Student: The target is a bacterial DUF2262 domain-containing protein: MVIEIEQLTEKDFLQGNKPFSSLFHVSIWNSQPRIKILSKQEIDNVSISPIIKAVLLWVNNNRESCSEAAIEEGMILLAEEWMKDEDSKVIDEKDCYLTIDKEKVFLPITQTDFCNSLRVQSIVFSIEEGIIDMYINSIPDYYTGHVIWYNLIIKNGKIECECNGLEG

The starting minibinder is: MSRLERILEILKRDLKRLIRRYKHYERRYIENGGDPDLEIILEFLMELIMFILRLYRRVEKRIEAEAAQ

The two are predicted to dock like this:
């Protein structure tokens, strides 16, 4: 079930009687990421819910910041070199390559193309550790199914993202 | 620094980080007695590491070819 971020309530965080965890989907950047909340102890959903919603809203409103962080880490350069595979080249077009899903990618990949390619696959909140992991894939698939890993950081009431590069 | 040399630096950085991540998850996999979720992570990390190594070698060959011109 996909939930709009603004419609999340405390009930959406109450998932089962197992080790305290929740799993749901929200709409972000024309994608439906999995949101996973992990805790070793019972969670006070009243106190946690506003924080989680704030992070999700920040991500939805800050696609460009996430894109810029990846570009600074060289992800466009890596994508371009990844696509330059002799077996993937479209012979009758200049600087055109196919992804594994047969989508055409023309080089160079512009910053706008890259930003628009980003989709959030999942966000994992590890409550006790205070860690927020975000995993982003691209459409077209520049990295053959691999994802870009970010950490989302709450610092002095502000949310920031750090791009860590490719992850499995 | 040339474009290709810059790409090599990115690949070196990513390779070092991925190997560290692989060792981290491998240690947890052993400690947890073979958790299937960790096994999947290890497989994806190894596939990515191997591809990064192949790409690194391909870029090295291109740098060598340009230097010979």
């Amino acid at each position: 079930m996909v939930i709009e971020i603004e419609q999340l309530t405390e009930k959406d965080f109450l998932q089962g009687n197992k080790p305290f965890s929740s799993l749901f989907h929200v709409s972000i950047w024309n994608s439906q990421p999995r949101i996973k909340i992990l805790s070793k102890q019972e969670i006070d959903n009243v106190s946690i819910s506003p924080i989680i919603k704030a992070v999700l809203l920040w991500v939805n409103n800050n696609r460009e910041s996430c894109s810029e962080a990846a570009i600074e880490e060289g992800m466009i350069l890596l994508a371009e070199e990844w696509m330059k595979d002799e077996d993937s080249k479209v012979i009758d077009e200049k600087d055109c390559y196919l992804t594994i899903d047969k989508e055409k990618v023309f080089l160079p990949i512009t910053q706008t193309d890259f930003c628009n390619s980003l989709r959030v696959q999942s966000i994992v909140f590890s409550i006790e550790e205070g860690i927020i992991d975000m995993y982003i894939n691209s459409i077209p698939d520049y990295y053959t199914g691999h994802v870009i890993w970010y950490n989302l950081i709450i610092k002095n009431g502000k949310i920031e993202c750090e791009c860590n590069g490719l992850e499995g | 620094m040339s474009r290709l040399e810059r790409i090599l630096e990115i690949l070196k950085r990513d390779l070092k980080r991925l190997i560290r991540r692989y060792k981290h998850y491998e240690r947890r996999y052993i400690e947890n007695g073979g958790d299937p979720d960790l096994e999947i992570i290890l497989e994806f990390l190894m596939e990515l590491i191997m591809f990064i190594l192949r790409l690194y070698r391909r870029v090295e060959k291109r740098i060598e070819a340009e230097a010979a011109q």

Tutor: The structures, and every gain, loss or neutral effect, are computed rather than measured.

Student: Binder Ile7 rests against target Leu77 and Glu81, while binder Arg62 forms a salt bridge with that glutamate near target Lys84. Does Ile7 to Met with Arg62 to Tyr weaken or strengthen the grip?

Tutor: Neither, the predicted grip is essentially unchanged, so the starting design stays. Both new side chains lack steady target contacts, but the binder sits differently, so this says little about either position in the original arrangement.

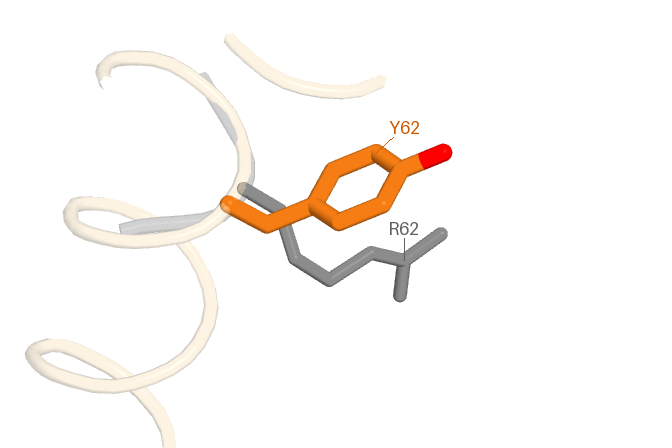
Arg62 to Tyr, with the old binder overlaid on the new pose, the old side chain gray and the new one orange; target residues, blue in close-ups, are too distant to draw here. Dashes in these pictures mark polar contacts in a single prediction; the text follows the consensus of the predictions, so the two can differ.

Student: Binder Ile10 lies against target Gly74 and Leu77. Would Ile10 to Val be a gain or a loss for binding?

Tutor: A predicted loss. Valine keeps the contact with target Gly74 but no longer reaches Leu77. Being one carbon smaller, it probably covers less of this nonpolar patch.

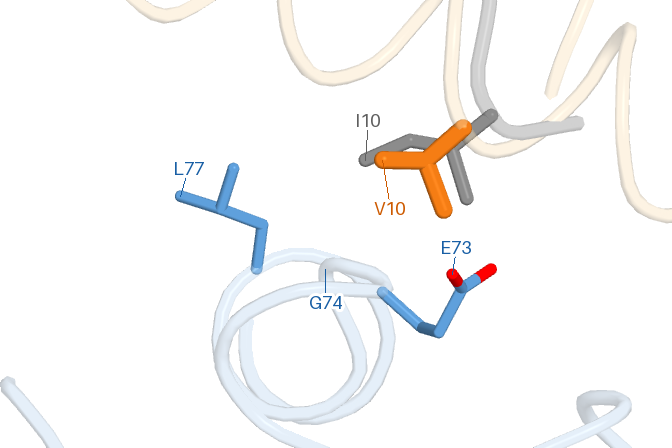
Ile10 to Val, with target Glu73, Gly74 and Leu77.

Student: Binder Arg13 leans on target Glu73, pairing with its charge and hydrogen-bonding to its backbone. Binder Leu45 only grazes target Glu167 and Gly168. Does Arg13 to Ala with Leu45 to Glu hold the target more firmly than the best design so far?

Tutor: No, less firmly, by prediction. Ala13 has no steady partner, and Glu45 brings a negative charge close to target Glu167. The lost anchor, the repulsion or both could be responsible.

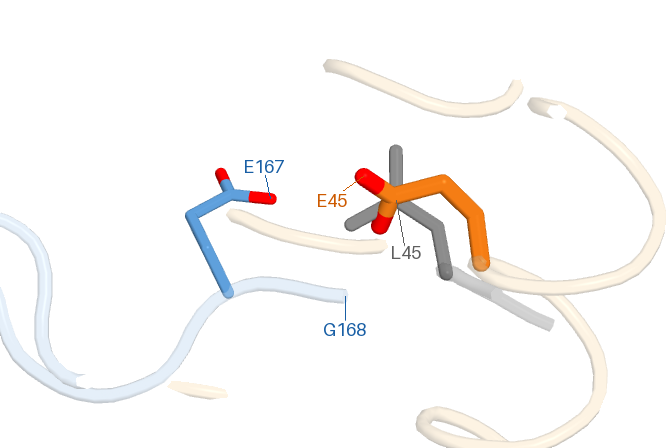
Leu45 to Glu, with target Glu167 and Gly168.

Student: Binder Arg3 touches target Leu77 and forms salt bridges with Glu80 and Glu81. Binder Arg17 pairs with target Glu167 and hydrogen-bonds to the backbone of Asn164 and Leu166. Should Arg3 to Tyr with Arg17 to Lys count as a gain-of-binding candidate?

Tutor: No, it is predicted to lose a great deal of binding, and it cannot be placed reliably on the target. Tyrosine removes a charge, and lysine lacks the branched tip that lets arginine reach several acceptors. Either might matter.

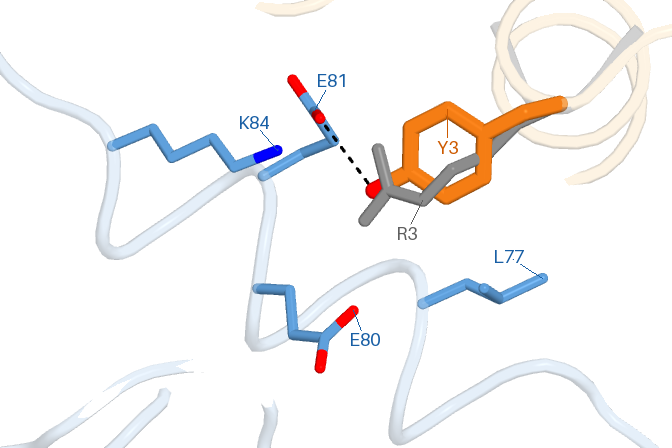
Arg3 to Tyr, with target Leu77, Glu80, Glu81 and Lys84.

Student: Binder Arg6 lies on target Leu77, and binder Arg13 holds target Glu73. Does Arg6 to Glu with Arg13 to Asp weaken or strengthen the grip?

Tutor: It weakens the modelled grip. Glu6 still touches target Leu77, but Asp13 makes no lasting contact, plausibly because a short acid is a poor partner for glutamate. Elsewhere, binder Phe51 picks up target Thr144, while binder Arg3 loses its salt bridge to target Glu81 and binder Val59 its contact there.

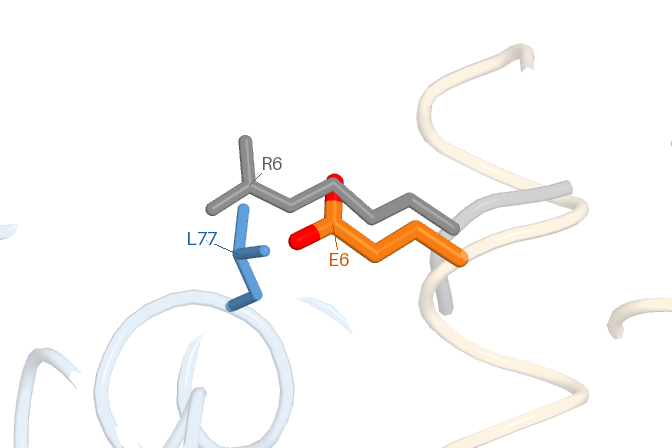
Arg6 to Glu, with target Leu77.

Student: Binder Leu18 brushes target Leu166 and Glu167, and binder Leu48 nestles against both and target His146. Would Leu18 to Phe with Leu48 to Phe be a gain or a loss?

Tutor: A large computed loss, with no trustworthy bound arrangement. The rings may crowd this stretch of the target, though neither can be blamed individually.

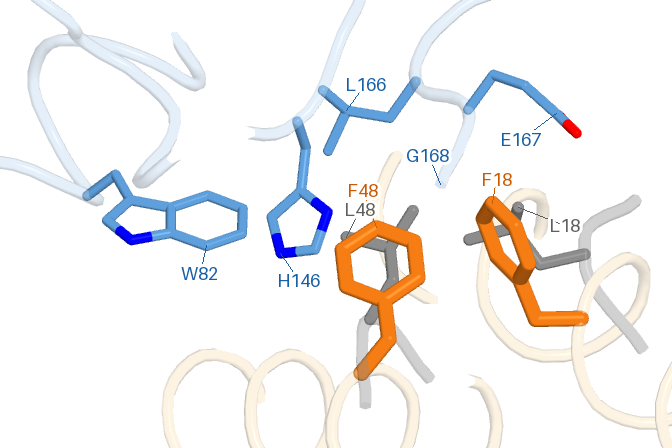
Leu48 to Phe and Leu18 to Phe, with target Trp82, His146, Leu166, Glu167 and Gly168.

Student: With binder Arg13 on target Glu73 and binder Leu48 in that same patch, I'm curious whether Arg13 to Leu with Leu48 to Met leaves the target more firmly bound.

Tutor: No, far less firmly in the prediction, and where the binder sits becomes uncertain. Leucine cannot replace arginine's polar bonds, and flexible methionine may fit the patch less well. Their effects cannot be separated here.

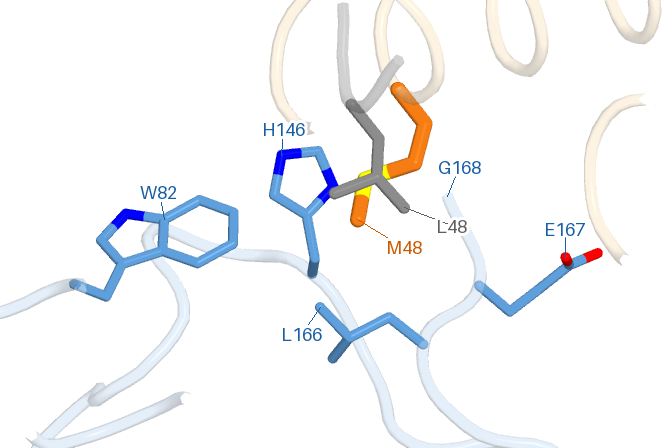
Leu48 to Met, with target Trp82, His146, Leu166, Glu167 and Gly168.

Student: Binder Asp14 makes only glancing contact with target Leu78. Should Asp14 to Gln be considered a gain-of-binding mutation?

Tutor: Yes, it gains predicted binding and becomes the best design so far. Gln14 hydrogen-bonds to the backbone of target Leu166. Glutamine reaches farther than aspartate and can donate a hydrogen bond, which likely explains the gain. Removing a negative charge facing an acidic surface may help too.

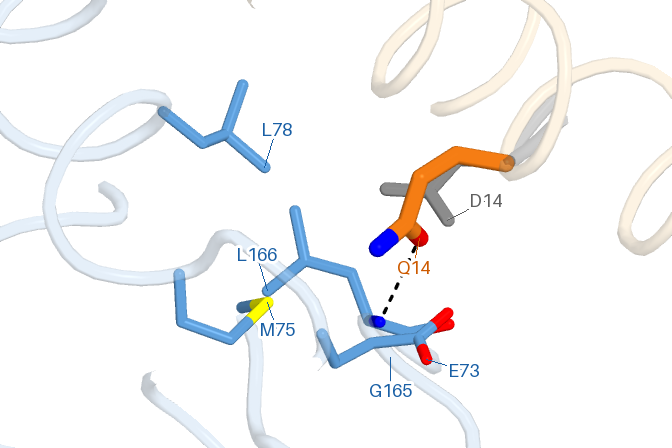
Asp14 to Gln, with target Glu73, Met75, Leu78, Gly165 and Leu166.

Student: With Gln14 carried forward, binder Ile7 rests on target Glu81. Does Ile7 to Phe loosen or tighten the grip?

Tutor: It greatly loosens the predicted grip. The ring touches target Leu77, Leu78 and Glu81, but binder Ile10 trades target Leu77 for Glu73, and binder Arg13 loses its backbone hydrogen bond. The extra bulk seems to gain contacts at its neighbours' expense.

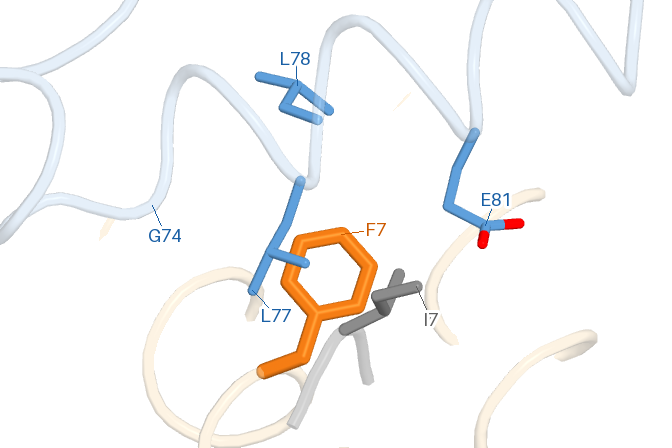
Ile7 to Phe, with target Gly74, Leu77, Leu78 and Glu81.

Student: Binder Ile7 meets target Glu81, and binder Phe51 lies against target Trp82. Would Ile7 to Thr with Phe51 to Lys be a gain or a loss?

Tutor: A computed gain, and both join Gln14 in the best design so far. Thr7 and Lys51 keep the same partners, and binder Arg3 is no longer near the like charge of target Lys84. The contacts offer no clear explanation. A small polar residue and an added positive charge may suit the acidic surroundings, but neither mutation earns the credit alone.

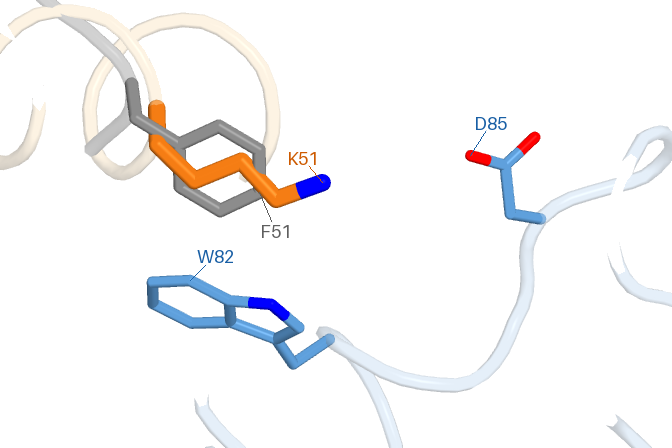
Phe51 to Lys, with target Trp82 and Asp85.

Student: Binder Arg3 now touches target Leu77 and pairs with Glu80. Does Arg3 to Lys hold the target more firmly than the best design so far?

Tutor: No, it is expected to hold about as firmly, so Arg3 stays. Lysine keeps both interactions, suggesting that either long, positive side chain serves here.

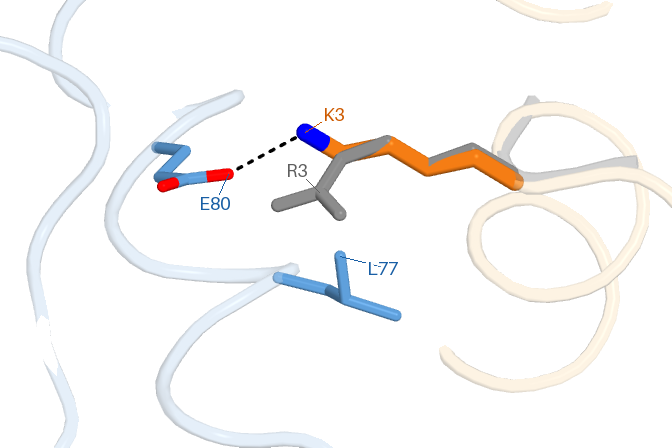
Arg3 to Lys, with target Leu77 and Glu80.

Student: Binder Gln14 hydrogen-bonds to the backbone of target Leu166. Is Gln14 to Tyr a gain-of-binding mutation?

Tutor: No, it loses predicted binding. Tyrosine bonds to the backbone of target Glu73 instead and presses against Met75, Leu78 and Gly165. Binder Arg17 and Arg21 lose their packing against target Asn164 and Glu167, respectively. The ring's new contacts apparently do not repay what is given up along the target strand.

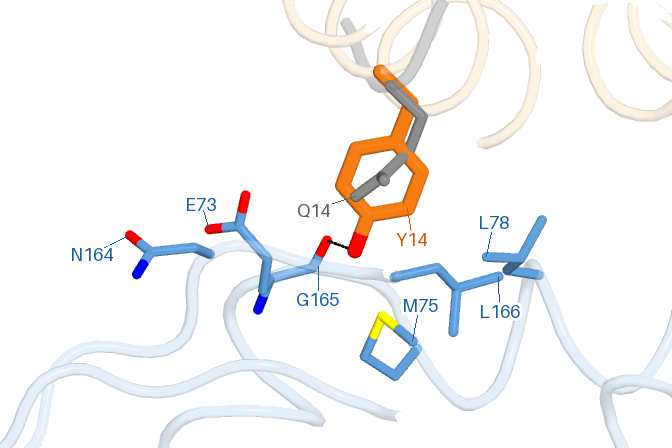
Gln14 to Tyr, with target Glu73, Met75, Leu78, Asn164, Gly165 and Leu166.

Student: Binder Arg6 contacts target Leu77, and binder Lys51 contacts target Trp82. Does Arg6 to Val with Lys51 to Met weaken or strengthen the grip?

Tutor: Neither, the modelled grip is essentially unchanged, and the pair is not kept. Both contacts survive, which hints that these positions rely more on their carbon chains than on charge.

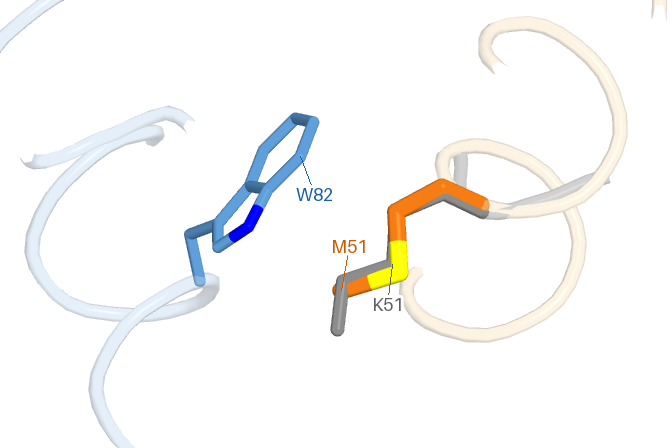
Lys51 to Met, with target Trp82.

Student: Binder Ile10 covers target Gly74 and Leu77, while binder Leu11 now hardly reaches target Leu78. Would Ile10 to Val with Leu11 to Met be a gain or a loss?

Tutor: Neither one, by prediction, so the best design so far stands. Val10 again misses target Leu77, while Met11 settles against target Leu78 and Glu81. Methionine may offset the cost of valine, although the binder has also changed elsewhere since the candidate with Val10 alone.

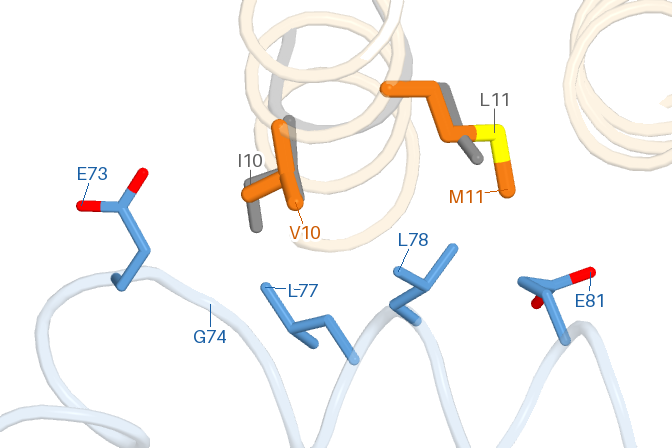
Ile10 to Val and Leu11 to Met, with target Glu73, Gly74, Leu77, Leu78 and Glu81.

Student: Binder Arg13 holds target Glu73 by both charge and backbone, and binder Leu55 sits against target Glu81 and Trp82. Does Arg13 to Lys with Leu55 to Asn leave the target more firmly bound?

Tutor: No, less firmly in the model. Lys13 keeps only the salt bridge, and Asn55 keeps target Glu81 but loses Trp82. Binder Ile52 picks up that tryptophan, while binder Arg58 loses its hydrogen bond to the backbone of target Lys84. Lost backbone bonds and altered nonpolar packing could both contribute.

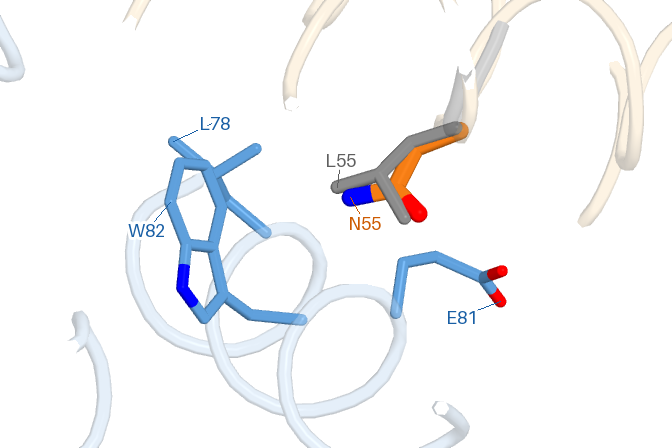
Leu55 to Asn, with target Leu78, Glu81 and Trp82.

Student: Binder Arg6 rests on target Leu77. Should Arg6 to Gln count as a gain-of-binding mutation?

Tutor: No, the predicted effect is neutral, and Arg6 stays. Glutamine only skims target Leu77, so that contact from position 6 probably contributes little.

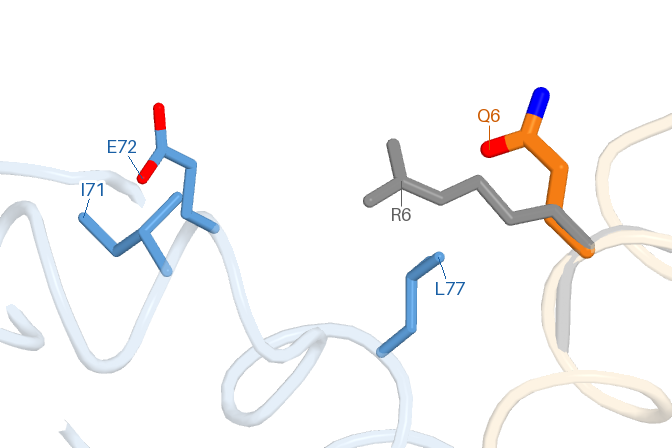
Arg6 to Gln, with target Ile71, Glu72 and Leu77.

Student: Which design is best overall?

Tutor: The candidate carrying Ile7 to Thr, Asp14 to Gln and Phe51 to Lys. It is predicted to bind far better than the start, with a confidently modelled interface.

Its sequence is: MSRLERTLEILKRQLKRLIRRYKHYERRYIENGGDPDLEIILEFLMELIMKILRLYRRVEKRIEAEAAQ

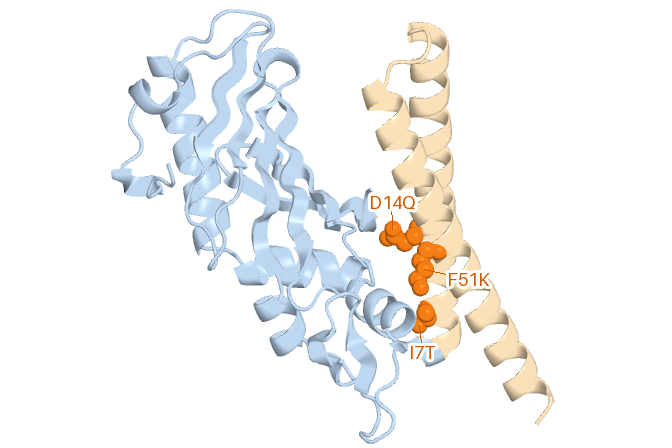
The whole final complex, with the target pale blue, the binder pale orange, and the changed side chains Thr7, Gln14 and Lys51 as orange spheres.

Student: What does this target want from a binder?

Tutor: The predictions favor positive side chains facing its glutamates and hydrogen bond donors that reach its backbone. On the binder's first helix, Arg13 holds target Glu73, Gln14 and Arg17 bond to the target strand around Leu166, and Arg17 and Arg21 pair with target Glu167. Binder position 3 accepts arginine or lysine, position 6 is tolerant, position 7 accommodates a small threonine, and isoleucine at 10 reaches target Leu77.

On the second helix, binder Phe44 and Leu48 cover target His146, while binder Leu48, Leu55 and a long side chain at 51 lie against target Trp82. Binder Arg58 and Arg62 pair with target Glu81. Many of these roles are inferred only from modelled contacts or paired mutations.

The predictions disfavor aromatic rings at binder positions 7 and 14, and shortening Ile10 alone. With less certainty about individual causes, they also argue against replacing binder Arg13, Arg17, Leu48 or Leu55, or placing an acid beside target Glu167.